# Side-chain recognition of GpW by an antibody Fv

The target was the GpW protein from Pseudomonadota: MAFTAEQLATLESAAASGTLRVQFGDKVVQYQTLPDLLAAIRLARSDVLDDNTRCITRRRYAIYDRS

The starting Fv, numbered sequentially along each chain, was: VH: QVQLVQSGAEVKKPGSSVKVSCRASGGTFDDHLYSWVRQAPGQGLEWMGGIVPALDLTHYAQKFQGRVTITADASTSTAYMELSSLRSEDTAVYYCARAEYYYDPEYGRYTLYLVYWGQGTLVTVSS VL: AIRMTQSPSSVSASVGDRVTITCRASQSIGYNLAWYQQKPGKAPKLLIYSASSLASGVPSRFSGSGSGTDFTLTISSLQPEDFATYYCQQKDSSGITFGPGTKVDIK

In silico complex, binder last:
Amino acid sequence: MAFTAEQLATLESAAASGTLRVQFGDKVVQYQTLPDLLAAIRLARSDVLDDNTRCITRRRYAIYDRS
Amino acid sequence: QVQLVQSGAEVKKPGSSVKVSCRASGGTFDDHLYSWVRQAPGQGLEWMGGIVPALDLTHYAQKFQGRVTITADASTSTAYMELSSLRSEDTAVYYCARAEYYYDPEYGRYTLYLVYWGQGTLVTVSS
Amino acid sequence: AIRMTQSPSSVSASVGDRVTITCRASQSIGYNLAWYQQKPGKAPKLLIYSASSLASGVPSRFSGSGSGTDFTLTISSLQPEDFATYYCQQKDSSGITFGPGTKVDIK
Repeated sequence: MAFTAEQLATLESAAASGTLRVQFGDKVVQYQTLPDLLAAIRLARSDVLDDNTRCITRRRYAIYDRS
Repeated sequence: QVQLVQSGAEVKKPGSSVKVSCRASGGTFDDHLYSWVRQAPGQGLEWMGGIVPALDLTHYAQKFQGRVTITADASTSTAYMELSSLRSEDTAVYYCARAEYYYDPEYGRYTLYLVYWGQGTLVTVSS
Repeated sequence: AIRMTQSPSSVSASVGDRVTITCRASQSIGYNLAWYQQKPGKAPKLLIYSASSLASGVPSRFSGSGSGTDFTLTISSLQPEDFATYYCQQKDSSGITFGPGTKVDIK
């Protein structure tokens, strides 16, 4: 799953606020532990770095057309 | 047993900065949430921000954004809160706290609440 | 940001009294509310989480109820050690907000 910069910021503020329930638009993800949330943040940081060096709109548009 | 020990009281002049330490013991350090909460004399509790040391994750209350910096040093198991551009209304007791898990039966999941608290650090800002 | 209010701001009561404190959120927070007790010169102590669940070691004379915007903390029979200030607290991914507190004093 590709994370956006906004989604990453939501994950980071949730962790630092003590909230393990994170809302992404109309989806809700419940993390069971802080380490689980930290693992998601590590993945999201990687995705955001990739987005910053690539065109996220073209990549997402191509995936959307196929699914 | 989890214990948080804070640095001693400080007297500061307006315009200066203060850095309060919070040394944690009785468990791991990096994978916990530490928060800073202050209380002005005769006033209520005010959350300032928090940190998860493992990824250096910080979030600050909007009121303190730009003046507060929260850091952690894993080698000493110590969290820090630095507040700059001090004013007389910053006179308060500053608490550090560590979260712990509680099972939330309404949602069927664990959540975090501030359970372990330091003794508090009085910071007095006087002209 | 969510605002929290508490009522009353203070109450004088005798040992054995039933004390009721209310907390109101500026918008619905579901069951996402905690109650803290603070005695003078001491750090706060968690009493109630998720609106109605007792934290570890908290006596059963404390109870919480409510959801959405209106919440109540009740002490069924006030004890000498219960004279303190009580704060409600919500949290979300943007941070933590405490209520202004309710002081419970001995009559």

All structures and binding outcomes described here were predicted by computer, and none was measured.

## Step 1. VL S93K

The VL S93K substitution, in CDR-L3, enhanced predicted affinity for the target. Serine had lain against target A14 and shared a backbone hydrogen bond with S13, whereas lysine only grazed S13 and S17. VL D92 also lost its backbone hydrogen bond to target T19, while VH H59 gained contact with target S17. These changes did not readily explain the gain. The variant became the incumbent, the design on which further substitutions were made.

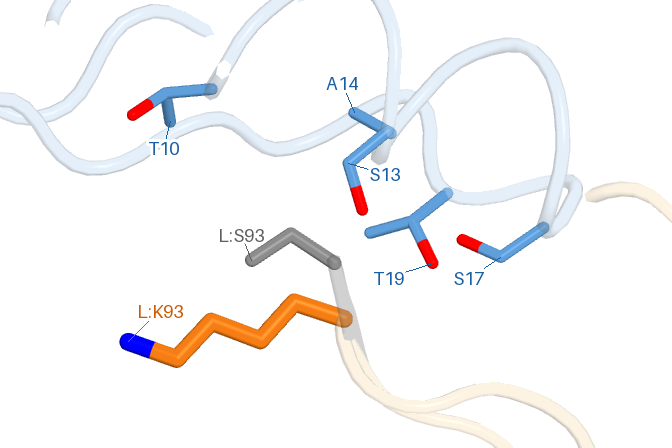
VL S93K near target S13, A14, S17 and T19, with the old side chain gray, the new one orange and target residues blue. Dashes in these pictures mark polar contacts in a single prediction; the text goes by what most predictions agree on, which may be fewer bonds.

## Step 2. VH H59G and Y101W

Upon VH H59G and Y101W, the complex was predicted to form far less readily. In CDR-H2, H59 had rested on target A16 and S17. In CDR-H3, Y101 had contacted target L20 and T33 and hydrogen-bonded to the backbone of L34. The variant could not be placed reliably on the target. A gap left by glycine or crowding by tryptophan may have been responsible, and neither substitution was kept.

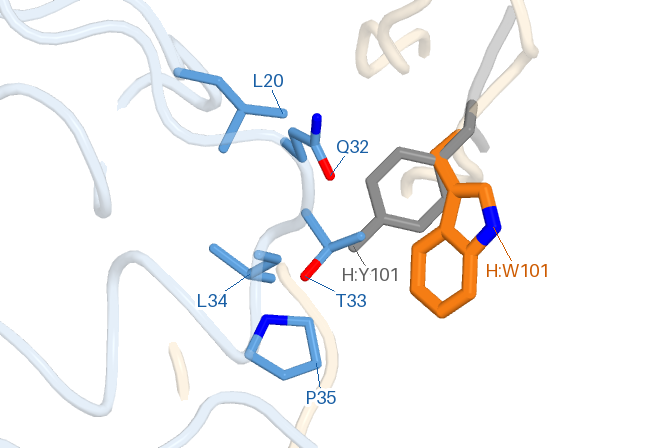
VH Y101W beside target L20, Q32, T33, L34 and P35.

## Step 3. VL K91S

Set against the incumbent, the VL K91S variant showed inferior predicted binding. The CDR-L3 lysine had pressed against G18 in a target loop, but serine only brushed G18 and T19. A new contact between VH W47 and target S17 did not compensate. The reach of the longer side chain probably mattered, and lysine stayed.

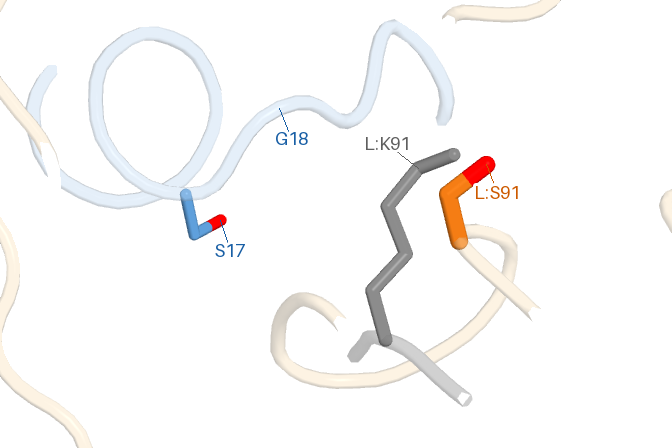
VL K91S with target S17 and G18.

## Step 4. VH G50F

The VH G50F substitution sharply reduced predicted affinity and was discarded. This CDR-H2 glycine had been just within reach of target A16, and no dependable bound structure emerged with phenylalanine. A residue that lies near the target despite having no side chain may leave little spare room, so the ring plausibly obstructed the approach of the target helix.

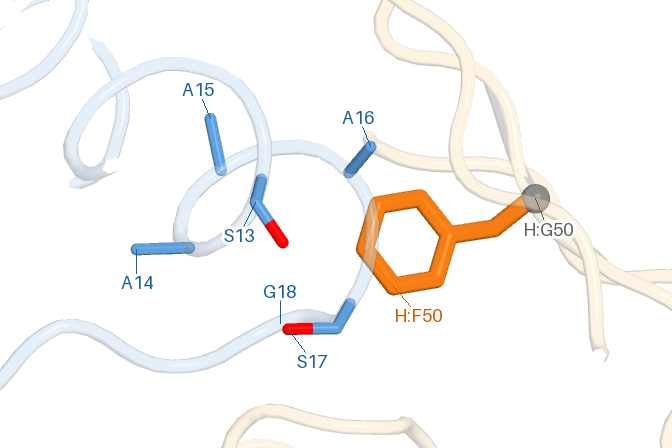
VH G50F, superimposed on the earlier design's pose, with target residues S13 to G18.

## Step 5. VH L33H

Upon VH L33H, in CDR-H1, the modelled complex formed about as readily as before. Leucine had made a nonpolar contact with target A16, and histidine instead hydrogen-bonded to that residue's backbone. The exchange appeared roughly even, perhaps because a polar group must give up water to form such a bond. The incumbent kept its leucine.

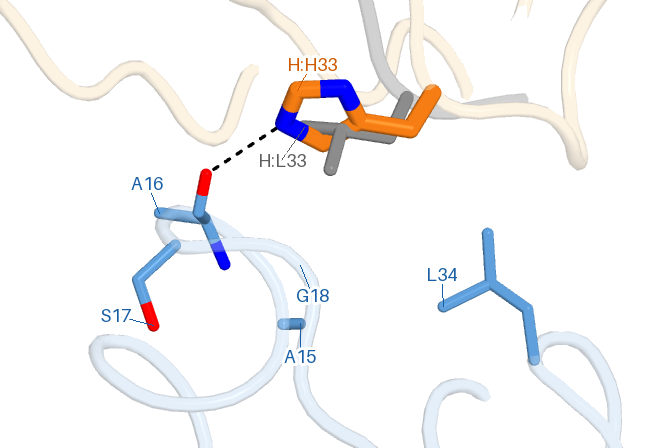
VH L33H with target A15, A16, S17, G18 and L34.

## Step 6. VH T58G and R109P

The variant carrying VH T58G and R109P was inferior to the incumbent in computed binding and was set aside. Position 58, in CDR-H2, skimmed target A16 with either residue. In CDR-H3, R109 had contacted target R21 and Q30 and hydrogen-bonded to Q30. Proline removed the positive charge near R21 but kept only the R21 contact, and VH L55 lost touch with target R42. Either the lost contacts or the backbone effects of glycine and proline could have caused the decline.

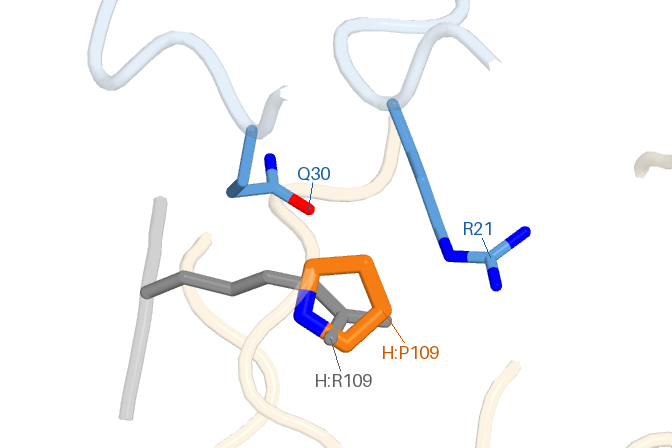
VH R109P near target R21 and Q30, with the old binder superimposed on the new pose.

## Step 7. VH L55Q and R109Y

Together, VH L55Q and R109Y reduced predicted affinity, and the incumbent stood. L55, in CDR-H2, had nestled against L38, I41 and R42 on a target helix and made a backbone hydrogen bond with R45, while VH R109 had engaged target R21 and Q30. The variant's binding geometry was uncertain. Polar glutamine may have suited the largely hydrophobic helical patch poorly, although its effect could not be separated from that of the tyrosine.

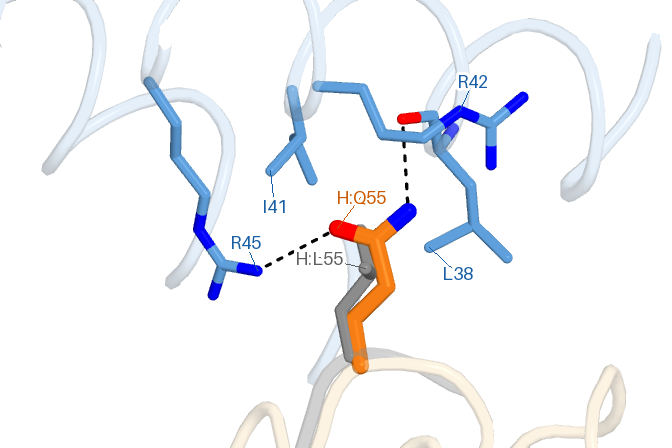
VH L55Q facing target L38, I41, R42 and R45.

## Step 8. VH L112R

Upon VH L112R, the complex was expected to form far less readily. This CDR-H3 leucine had sat against target G18, L20 and L34, and the arginine variant yielded no trustworthy arrangement. That nonpolar surface offered no acidic partner, so burying a larger, charged side chain there was probably costly. Leucine was retained.

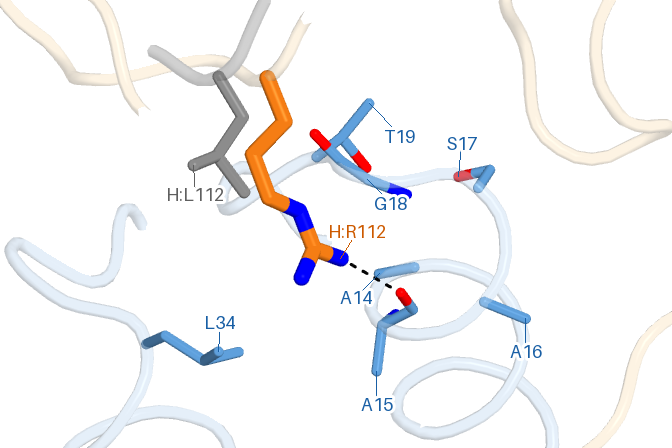
VH L112R with target residues A14 to T19 and L34.

## Step 9. VH L57W and Y101F

Compared with the incumbent, the variant with VH L57W and Y101F was far inferior in predicted binding and was dropped. L57, in CDR-H2, had leaned on target E12, and VH Y101 had met target L20, T33 and the L34 backbone. The new contacts could not be assigned with confidence. Tryptophan may have been too bulky beside the helix, and phenylalanine lacked tyrosine's hydrogen-bonding hydroxyl, but neither was tested alone.

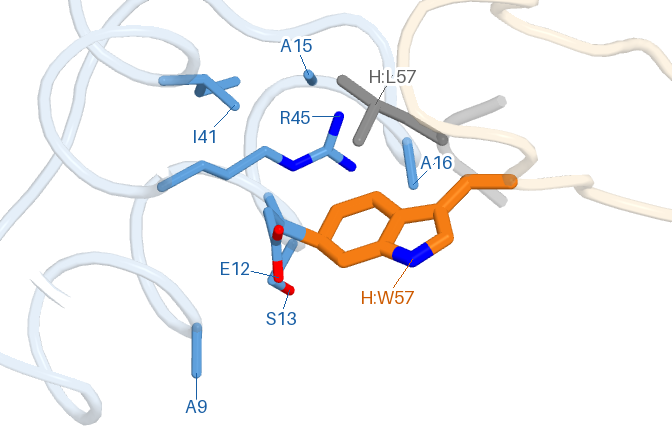
VH L57W near target E12, A15, A16, I41 and R45.

## Step 10. VH Y101N

The VH Y101N substitution was about neutral with respect to predicted affinity. Tyrosine's contacts with target L20 and T33 and its bond to the L34 backbone gave way to a hydrogen bond from asparagine to the backbone of target Q32. The aromatic ring therefore seemed dispensable, at least when a polar group could still reach the target's main chain. With no clear gain, tyrosine remained.

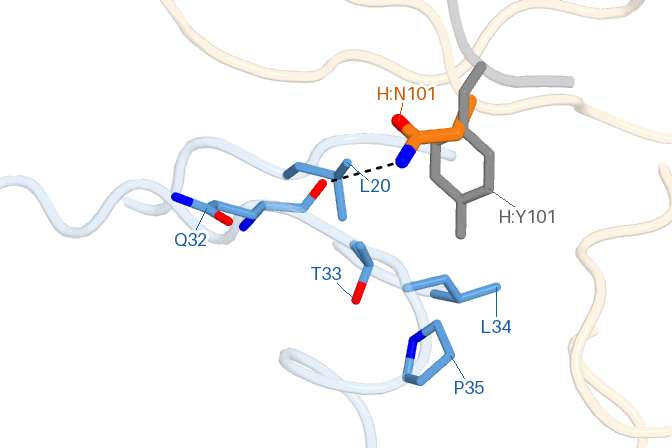
VH Y101N beside target L20 and residues Q32 to P35.

## Step 11. VH H32W

Upon VH H32W, the modelled complex formed less readily, so histidine was kept. This CDR-H1 residue had made only glancing contact with target L34, and the variant had no well-defined position on the target. So small a contact did not explain the loss, though the larger ring may have disturbed the CDR or crowded the interface.

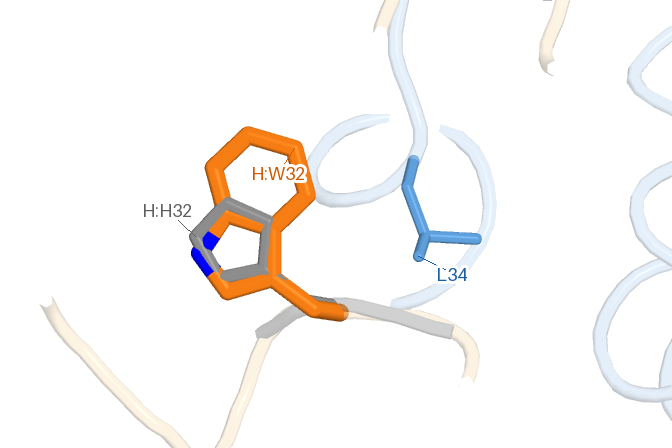
VH H32W with target L34.

## Step 12. VH L33Y and L55F

Set against the incumbent, the variant with VH L33Y and L55F proved far superior in predicted binding. Y33 hydrogen-bonded to the backbone of target A16 while lying against A16 and G18, combining what leucine and histidine had each offered. F55 gave up the backbone hydrogen bond to target R45 but spread across L38, I41, R42 and R45, and VH A54 gained contact with target L38.

An aromatic face can cover both aliphatic side chains and the hydrocarbon stems of arginines, which may have suited this helix. The share owed to each substitution was unknown, and both passed into the new incumbent.

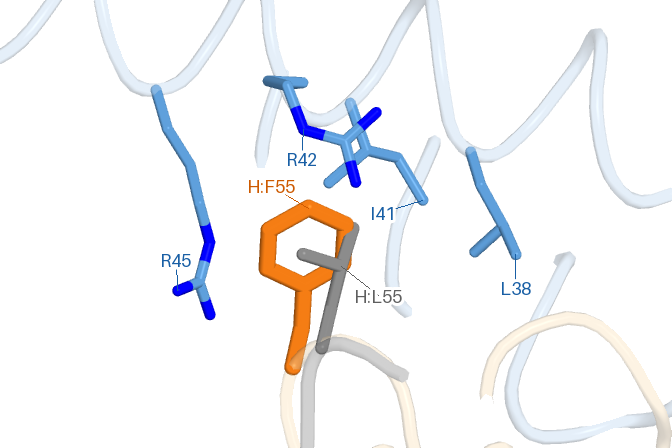
VH L55F facing target L38, I41, R42 and R45.

## Step 13. VH Y103K and Y110L

The paired CDR-H3 substitutions VH Y103K and Y110L enhanced predicted affinity. Y103 had made no persistent target contact, and lysine only just reached target Q32. Y110 had covered target L20, Q30 and Q32, of which leucine kept L20 and Q32. Leucine may have fitted more comfortably against target L20, but the contacts gave no clear reason for the gain. Both substitutions were carried forward.

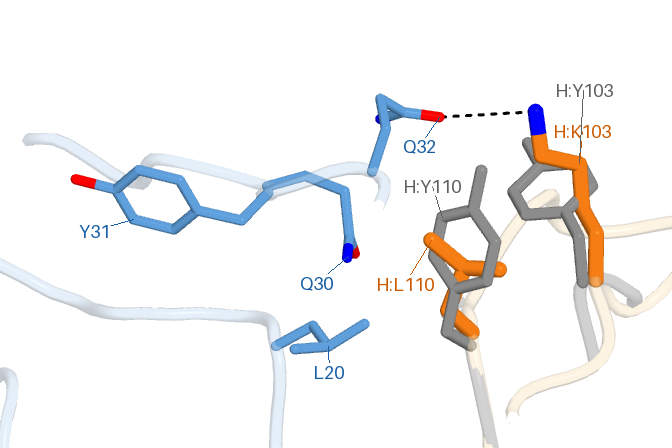
VH Y110L and Y103K with target L20, Q30, Y31 and Q32.

## Step 14. VH D30S and F55Y

Upon VH D30S and F55Y, the complex was predicted to form about as readily, and neither was adopted. Position 30, in CDR-H1, stayed at the fringe of target L38. VH Y55 covered target L38, I41, R42 and R45 just as phenylalanine had, suggesting that the ring supplied the contact and the hydroxyl added little.

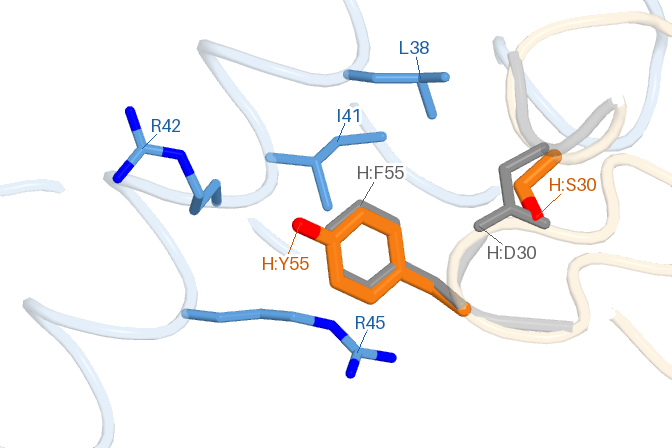
VH F55Y and D30S with target L38, I41, R42 and R45.

## Step 15. VH E106Y

The VH E106Y variant was essentially indistinguishable from the incumbent in computed binding. Neither residue at this CDR-H3 position held a lasting contact with the target. Nearby, VH G108 gained a backbone hydrogen bond to target Q30, and VH L110 also came to rest on Q30. These additions brought no evident advantage, and glutamate stayed.

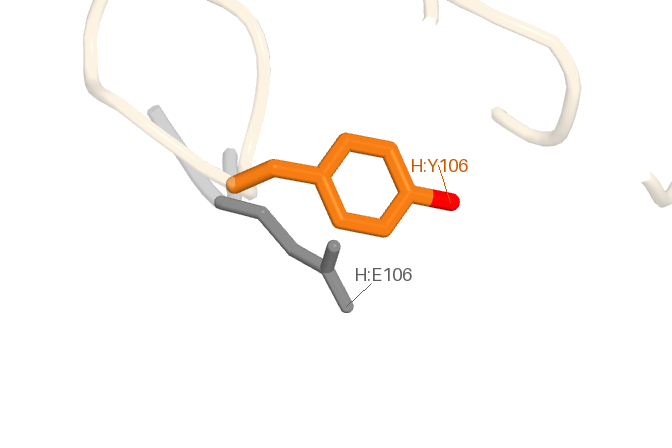
VH E106Y, with no target residue close enough to be drawn.

## Step 16. VH R109E

The VH R109E substitution left predicted affinity about the same and was not kept. Arginine had lain against target R21 despite their like charges. Glutamate might have formed a salt bridge, but it only skirted target R21 and Q30. Relief of repulsion may have balanced the lost contact, or both may have been minor.

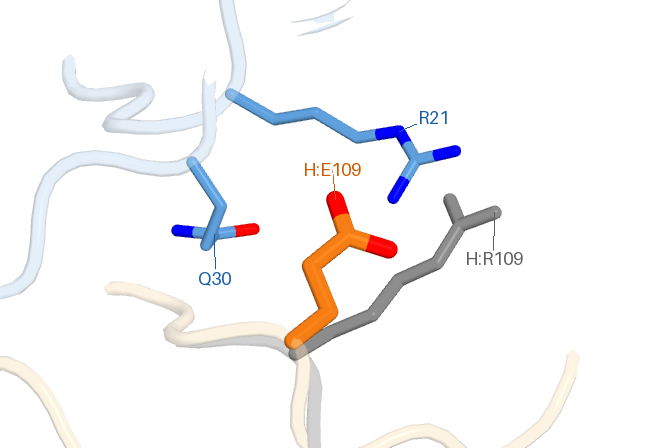
VH R109E near target R21 and Q30.

## Step 17. VH R109S

Upon VH R109S, the modelled complex formed about as readily as the incumbent's. Serine shed both the contact with target R21 and the opposing positive charge, and found no stable partner on the target. Position 109 thus seemed to contribute little in this background, where arginine no longer made its earlier hydrogen bond to target Q30. The incumbent was unchanged.

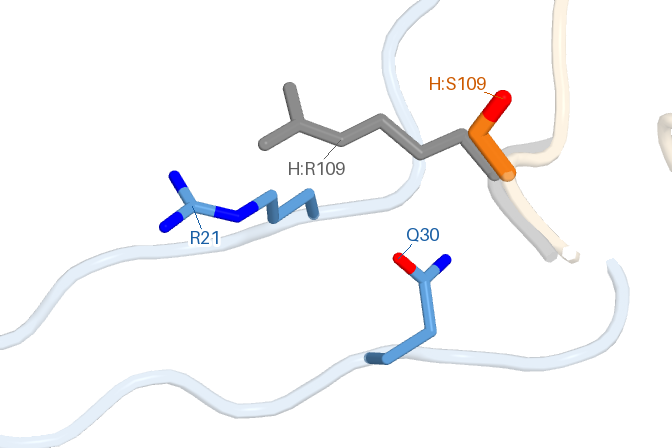
VH R109S near target R21 and Q30.

## The resulting design

The best design was the one from step 13, carrying VL S93K and VH L33Y, L55F, Y103K and Y110L. Its predicted binding was far better than that of the starting Fv, and its interface was modelled with confidence.

Its sequence was: VH: QVQLVQSGAEVKKPGSSVKVSCRASGGTFDDHYYSWVRQAPGQGLEWMGGIVPAFDLTHYAQKFQGRVTITADASTSTAYMELSSLRSEDTAVYYCARAEYYKDPEYGRLTLYLVYWGQGTLVTVSS VL: AIRMTQSPSSVSASVGDRVTITCRASQSIGYNLAWYQQKPGKAPKLLIYSASSLASGVPSRFSGSGSGTDFTLTISSLQPEDFATYYCQQKDKSGITFGPGTKVDIK

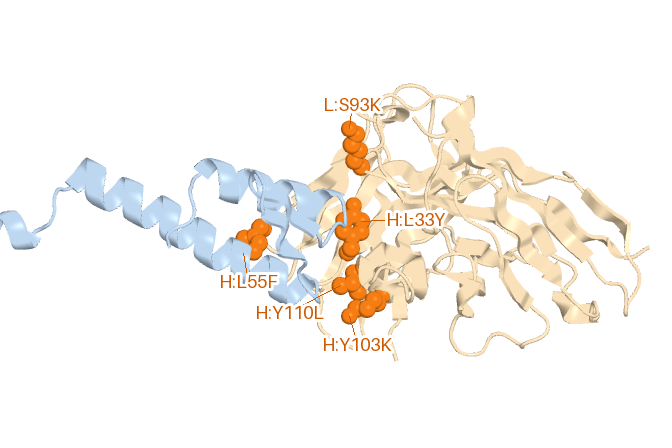
The whole final complex, with the target pale blue, the binder pale orange and side chains that differ from the start as orange spheres.

## What GpW asks of a binder

The predictions favored an aromatic ring at VH 55, phenylalanine or tyrosine, across target L38, I41, R42 and R45, together with tyrosine at VH 33 to supply both packing and a hydrogen bond at target A16. Around these, VH V52, A54, L57 and H59 covered the target helices.

At the target loop containing G18 and L20, they favored nonpolar leucine at VH 112 and the long lysine at VL 91. VH 101 accepted tyrosine or asparagine, each able to bond to the target backbone. Lysine at VL 93 and the pairing of VH K103 with L110 were also preferred, for less evident reasons. VH 106 and 109 tolerated the substitutions made in the final background, where offering target R21 an opposite charge brought no predicted benefit.

The predictions argued most directly against phenylalanine at VH 50 and arginine at VH 112, and less severely against tryptophan at VH 32 and serine at VL 91. They also disfavored the VH pairs H59G with Y101W, L57W with Y101F, T58G with R109P, and L55Q with R109Y, without isolating either member. Overall, they favored close nonpolar packing supported by hydrogen bonds to the target's main chain, with added bulk only where the interface appeared to have room.